Variants of a minibinder against a Paenibacillus RNA polymerase sigma subunit

Target, RNA polymerase subunit sigma from Paenibacillus (possibly a single domain): MLEECLIMMTPEEVIACNYKGIEGSFIHALHEENYFNPSSFKAYVQAITDLTPASEDVALDRTLMEQVFFTYSYILKSIMWHFDMNDRSMIENLPEEQLVEYVDRLEEVVRRFIRGGSAG

Starting minibinder: SKEIEKLREKLEELAKKGDFEELIEADEELFELFLEDFEEDEDPNVVKDPEMLDLIDDFVELQAKMAKKKAKKVKKLRKKKKKKKKKKN

Predicted structure:
């Protein structure tokens, strides 16, 4: 039931579920289970991509901006905590060999979302 | 805005230092500034302040740079440890 609902979710709902840490979201696994789930990460990145404004002239929804920025910051802080010598929470299944590619991808889609149709 | 310029200067210093604890503080300050800016605007559902968006964009870049820098540093240390073990047998 819950898994079926997540599969049919709109991009806005995917972002909101990650912001709220709802079970099944990437953030829920990251925060509650200390686990990097590649499938839910891809879904999160795709949702941001789907909501990127067509041009710089299209106004950005305040709620979406807040949710995307907060969640992005949490992901990056979690990654940095993972590599901190005093870190108590290690992320399981973190793709350390490909981490630069994952971070580059997330940064790219978030920055495009903020700027609209402009390629950076 | 002078608040945005002050925080931008803080981000530039942070980029040189790479101090994670100061990044956390800067993140909290930026988020609070974003929320306060929202409450003063007449349209709560639309982000229209280009200076705020530019600052957030710069901060997003900085966070990614710091995370990647940490990951590369750990990988480099692992390579140095492997070379030292091979030399000593």

All structures and binding effects were predicted from modelled interfaces, and none was measured.

1. D37->N, in binder helix 2, left predicted affinity essentially unchanged. Neither side chain kept a steady hold on the target, so the charge probably mattered little. The starting design remained the incumbent.

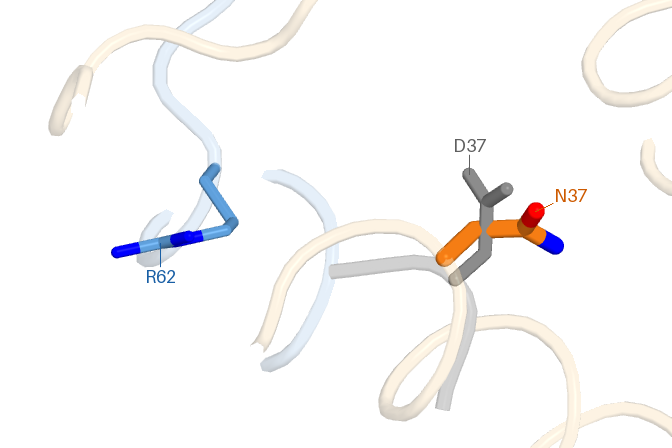
D37->N near target R62, with the old side chain gray, the new one orange and target residues blue. Throughout, dashed lines are the polar contacts of just the one model drawn; a bond that most other predictions lack is treated as absent in the text.

2. V60->Y, Q63->Y and A64->D, all in helix 3, were together predicted to diminish binding greatly and were discarded. Y60 kept valine's contacts with target F69 and Y72 but lost V110 and R111, while Y63 gave up glutamine's hydrogen bond to target S73. D64 brought a negative charge close to target D104 and E107. Poor fit and repulsion could both have contributed.

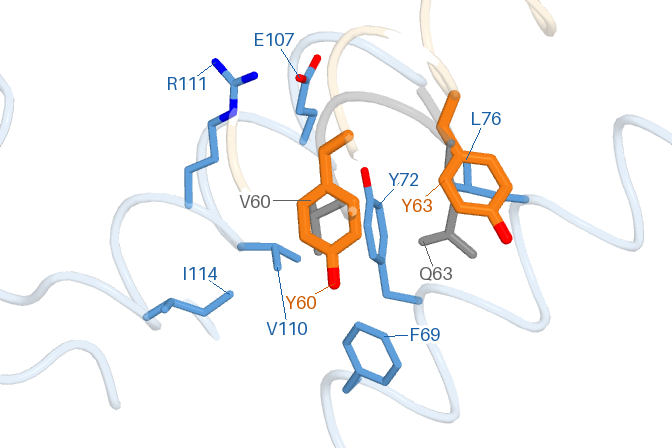
V60->Y and Q63->Y with target F69, Y72, L76, V110 and R111.

3. V46->I, in the loop between helices 2 and 3, was predicted to be tolerated but was not adopted. Both side chains rested against target A59, and the extra carbon found no new partner.

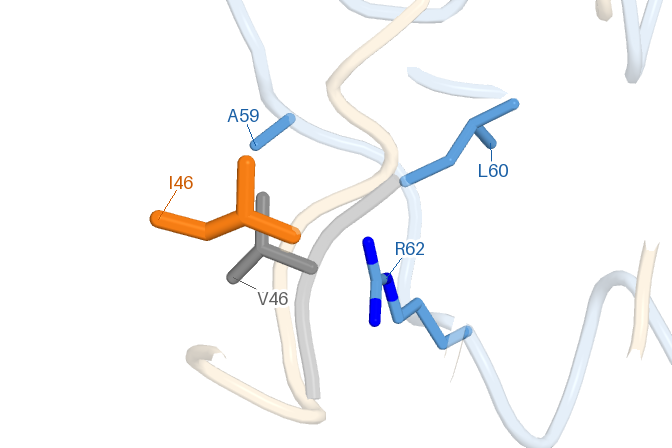
V46->I with target A59, L60 and R62.

4. F31->H, in helix 2, was predicted to strengthen binding, and this variant became the incumbent. Phenylalanine had lain against target E66, F69 and F70. Histidine retained the aromatic neighbors, let go of E66 and formed a hydrogen bond to target S73. A ring with polar nitrogens plausibly suited a site where a hydroxyl borders a hydrophobic patch.

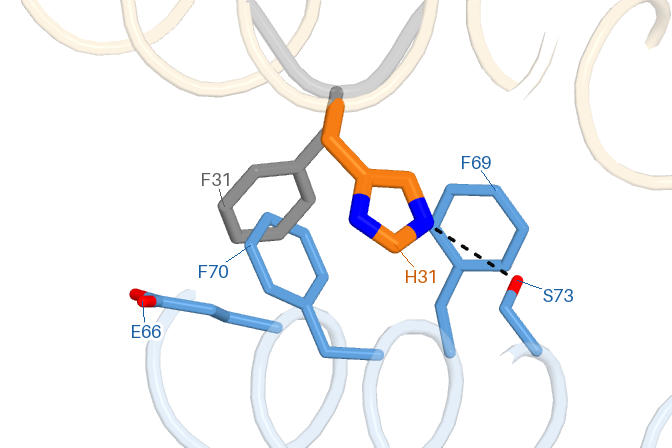
F31->H with target E66, F69, F70 and S73.

5. With F38->L in helix 2, P44->K in the loop and A64->I in helix 3, predicted affinity decreased sharply, and the incumbent stood. L38 still lay against target R62, which position 44 only grazed before and after. I64 extended alanine's contact with target E107 to L76 and V103, yet binder H31 lost its bond to target S73. The branched side chain may have shifted the binder, although it was not tested alone.

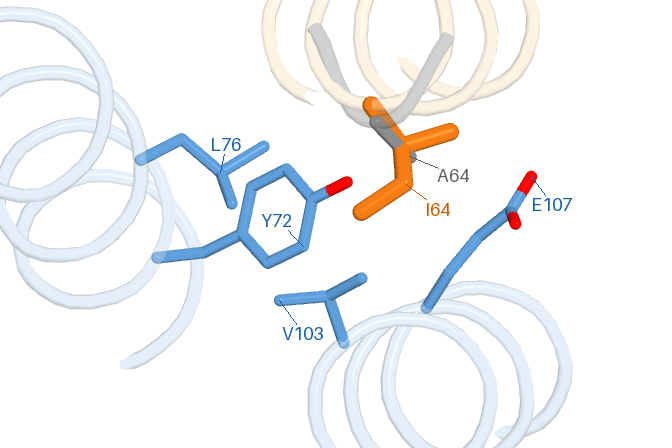
A64->I with target Y72, L76, V103 and E107.

6. The calculation disfavored I24->L, H31->F and F38->P, all in helix 2, and they were dropped. Position 24 exchanged target W81 for K77, and F31 regained target E66 at the expense of the S73 hydrogen bond. Proline, which tends to disrupt helices, lost phenylalanine's contact with target R62. The result was consistent with variant 4 but did not isolate the reversion.

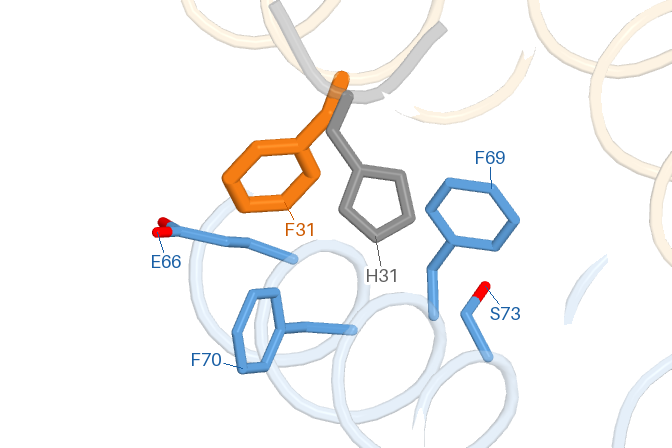
H31->F with target E66, F69, F70 and S73.

7. L30->M in helix 2, with V60->Y and K68->Y in helix 3, was predicted to weaken binding and was not retained. M30 preserved the contact with target F69, and this time Y60 kept all of valine's partners and added target I114. Y68 replaced a salt bridge to target D104 with hydrogen bonds. Binder H31, however, lost target F69 and S73, suggesting that the added bulk disturbed helix 2.

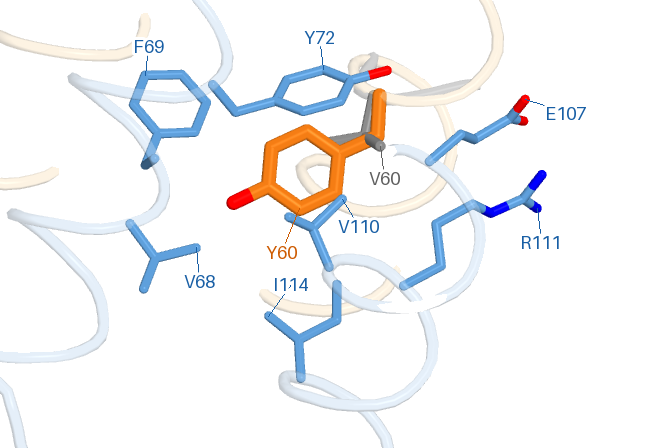
V60->Y with target F69, Y72, V110, R111 and I114.

8. L53->M, D57->I and K70->R, in helix 3, made no appreciable difference to predicted affinity, so the incumbent stayed. M53 reached target M65 as well as I114. I57 traded salt bridges to target R111 and R115 for nonpolar contact with them and I114. R70 left target F83 but formed a salt bridge to D84 and a hydrogen bond to the M80 backbone. Gains and losses may have cancelled.

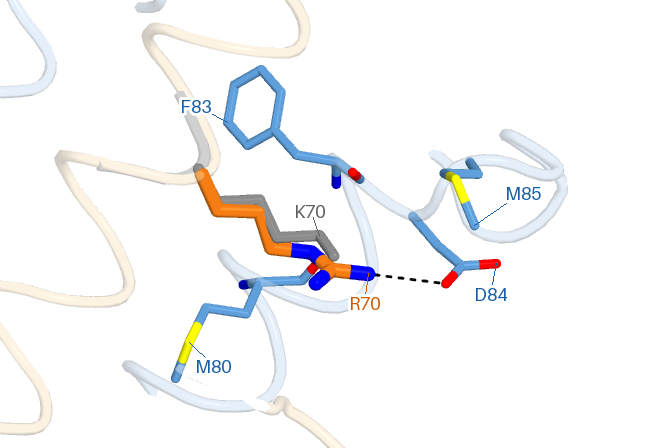
K70->R with target M80, F83, D84 and M85.

9. R78->K, in helix 3, was neutral in the calculation and was not carried forward. Either positive side chain formed a salt bridge with target E96.

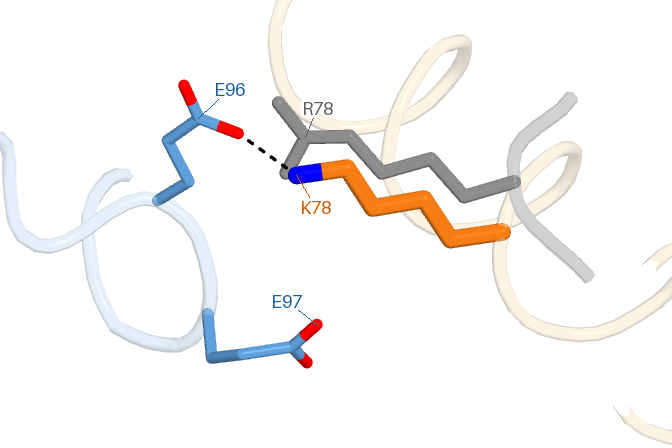
R78->K with target E96 and E97, the old binder overlaid on the new pose.

10. Predicted affinity held steady with F38->E in helix 2, leaving the incumbent in place. Glutamate lay against target R62 as phenylalanine had, without forming a salt bridge. An aromatic ring therefore seemed dispensable here.

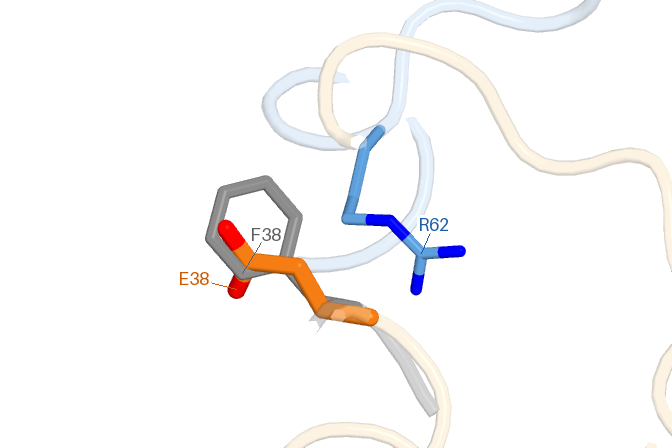
F38->E with target R62.

11. D37->Q in helix 2, with L53->W and I56->M in helix 3, was predicted to be damaging and was set aside. Position 37 lost a marginal contact with target R62, while M56 kept target M65 and F69. W53 met target M65 instead of I114, and the bond between binder H31 and target S73 disappeared. Tryptophan may have been too large for leucine's place.

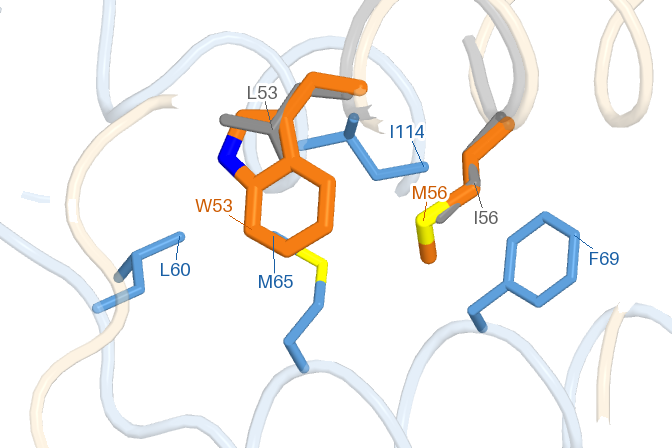
L53->W and I56->M with target L60, M65, F69 and I114.

12. Predicted affinity decreased with F20->L and H31->F in helix 2 and D41->E in the loop, and the incumbent was kept. L20 still touched target M80 and W81, and position 41 lost only a faint contact with target R62. F31 again lacked the hydrogen bond to target S73, making it the likeliest cause in light of variant 4.

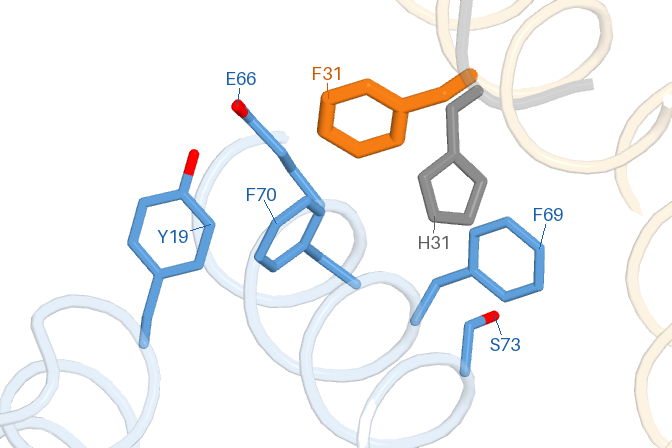
H31->F with target E66, F69, F70 and S73.

13. L35->R in helix 2, N45->T in the loop and K70->M in helix 3 were jointly predicted to boost binding, giving a new incumbent. Leucine had touched target E66 and F70, whereas R35 formed a salt bridge with E66. T45 preserved the backbone hydrogen bond to target R62. M70 kept lysine's contacts with target M80 and F83 and added D84. Charge pairing and a more hydrophobic side chain beside M80 and F83 could each have helped.

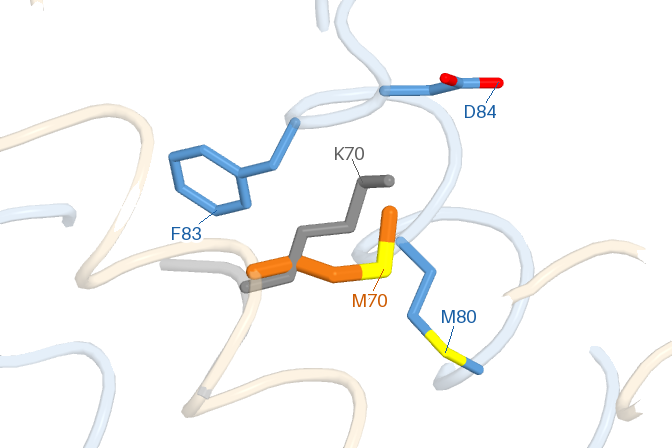
K70->M with target M80, F83 and D84.

14. A71->R, in helix 3, was predicted to be tolerated and was not taken up. Arginine kept alanine's contact with target F83, reached L99 and donated a hydrogen bond to the E96 backbone. These added contacts did not explain the flat result.

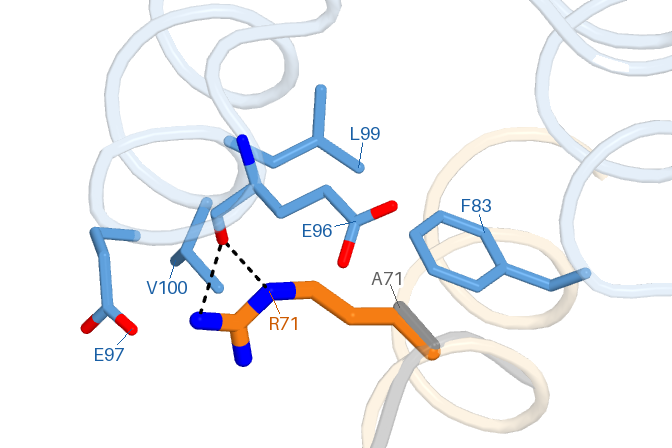
A71->R with target F83, E96 and L99.

15. The calculation was indifferent to A67->G in helix 3, and alanine was retained. Glycine only brushed target M80, suggesting that the methyl group's contact there had contributed little.

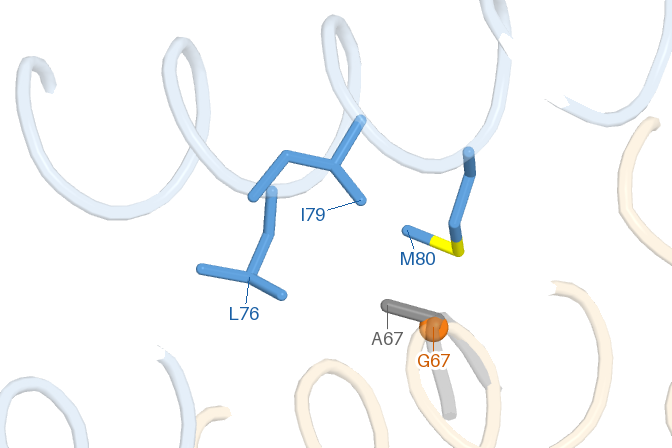
A67->G with target L76, I79 and M80.

16. L77->Y, in helix 3, had no clear effect on predicted binding and was passed over. Both residues leaned on target M85, and the ring gained no further partner.

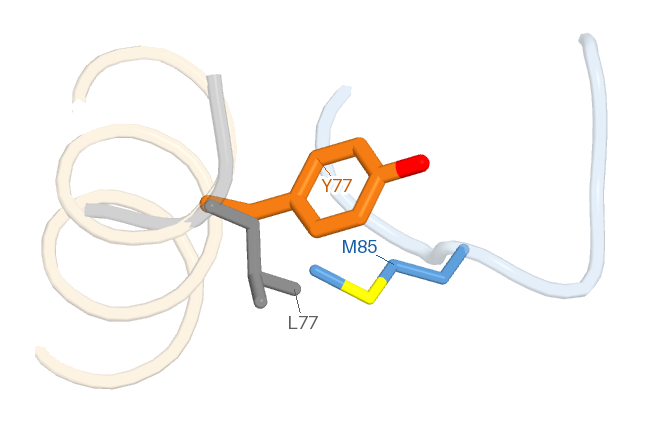
L77->Y with target M85.

17. With V46->K in the loop, predicted affinity stayed level and the incumbent remained. Lysine still touched target A59, although a backbone hydrogen bond to target R62 was lost. As in variant 3, side-chain identity appeared to matter little here.

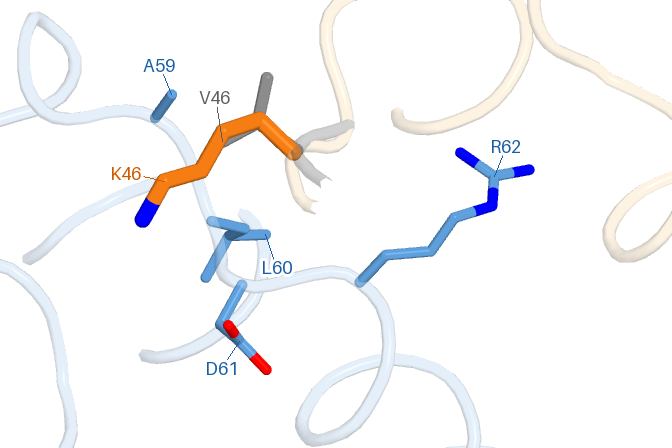
V46->K with target A59, L60, D61 and R62.

18. L23->Q and R35->K in helix 2, with D57->Q in helix 3, were predicted to weaken binding severely and were rejected. Polar Q23 lost leucine's contact with target M80, and K35 lost the salt bridge to target E66. Q57 replaced salt bridges to target R111 and R115 with an R111 backbone hydrogen bond and contact with I114. Binder D27 also parted from target K77. Because variant 8 had tolerated losing D57, the helix 2 losses may have mattered more.

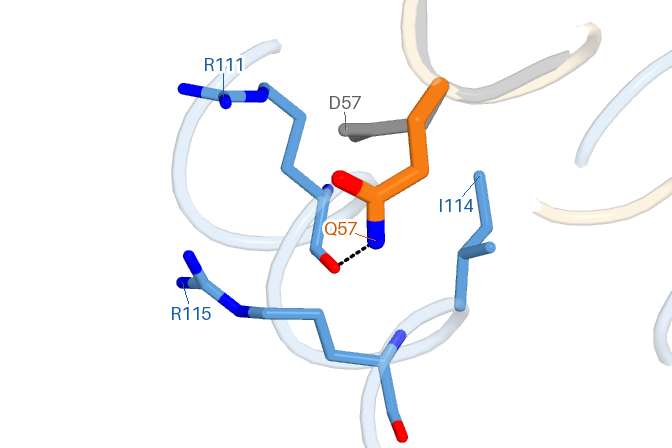
D57->Q with target R111, I114 and R115.

The best design was variant 13, carrying F31->H, L35->R, N45->T and K70->M. Its modelled interface was confident, and it was predicted to bind far more strongly than the starting design.

Final minibinder: SKEIEKLREKLEELAKKGDFEELIEADEELHELFREDFEEDEDPTVVKDPEMLDLIDDFVELQAKMAKKMAKKVKKLRKKKKKKKKKKN

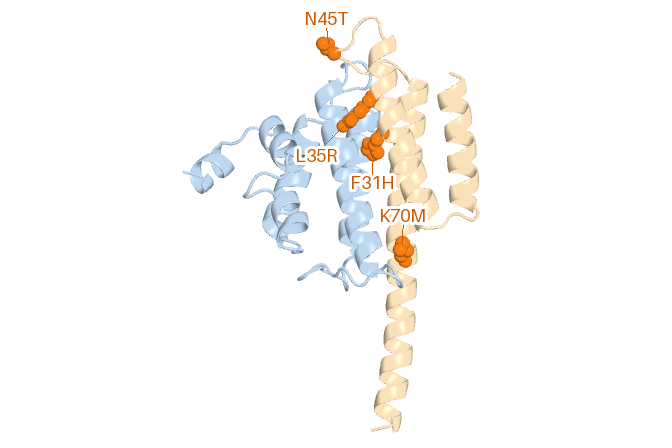
The final complex, with the target pale blue, the binder pale orange and side chains that differ from the start as orange spheres.

The predictions favored a hydrophobic interface with well-placed polar partners. Binder L30, I56, F59 and V60 covered target F69, while F20, L23 and M70 met the patch around target M80, W81 and F83. The clearest preference was for histidine at binder position 31, hydrogen-bonded to target S73. Arginine at 35, opposite target E66, and methionine at 70 were favored as part of a group. The binder's loop held target L60 and R62 through backbone bonds, and binder D27, D57, K68 and R78 paired with opposite charges on the target.

Binder positions 37, 38, 46, 67, 71, 77 and 78 tolerated the single changes tried, without predicted gain. On evidence from combined changes only, the calculations argued against large aromatics at 53, 60, 63 and 68, acidic or bulky residues at 64, proline at 38 and a polar residue at 23. Above all, they favored keeping the bond between binder H31 and target S73.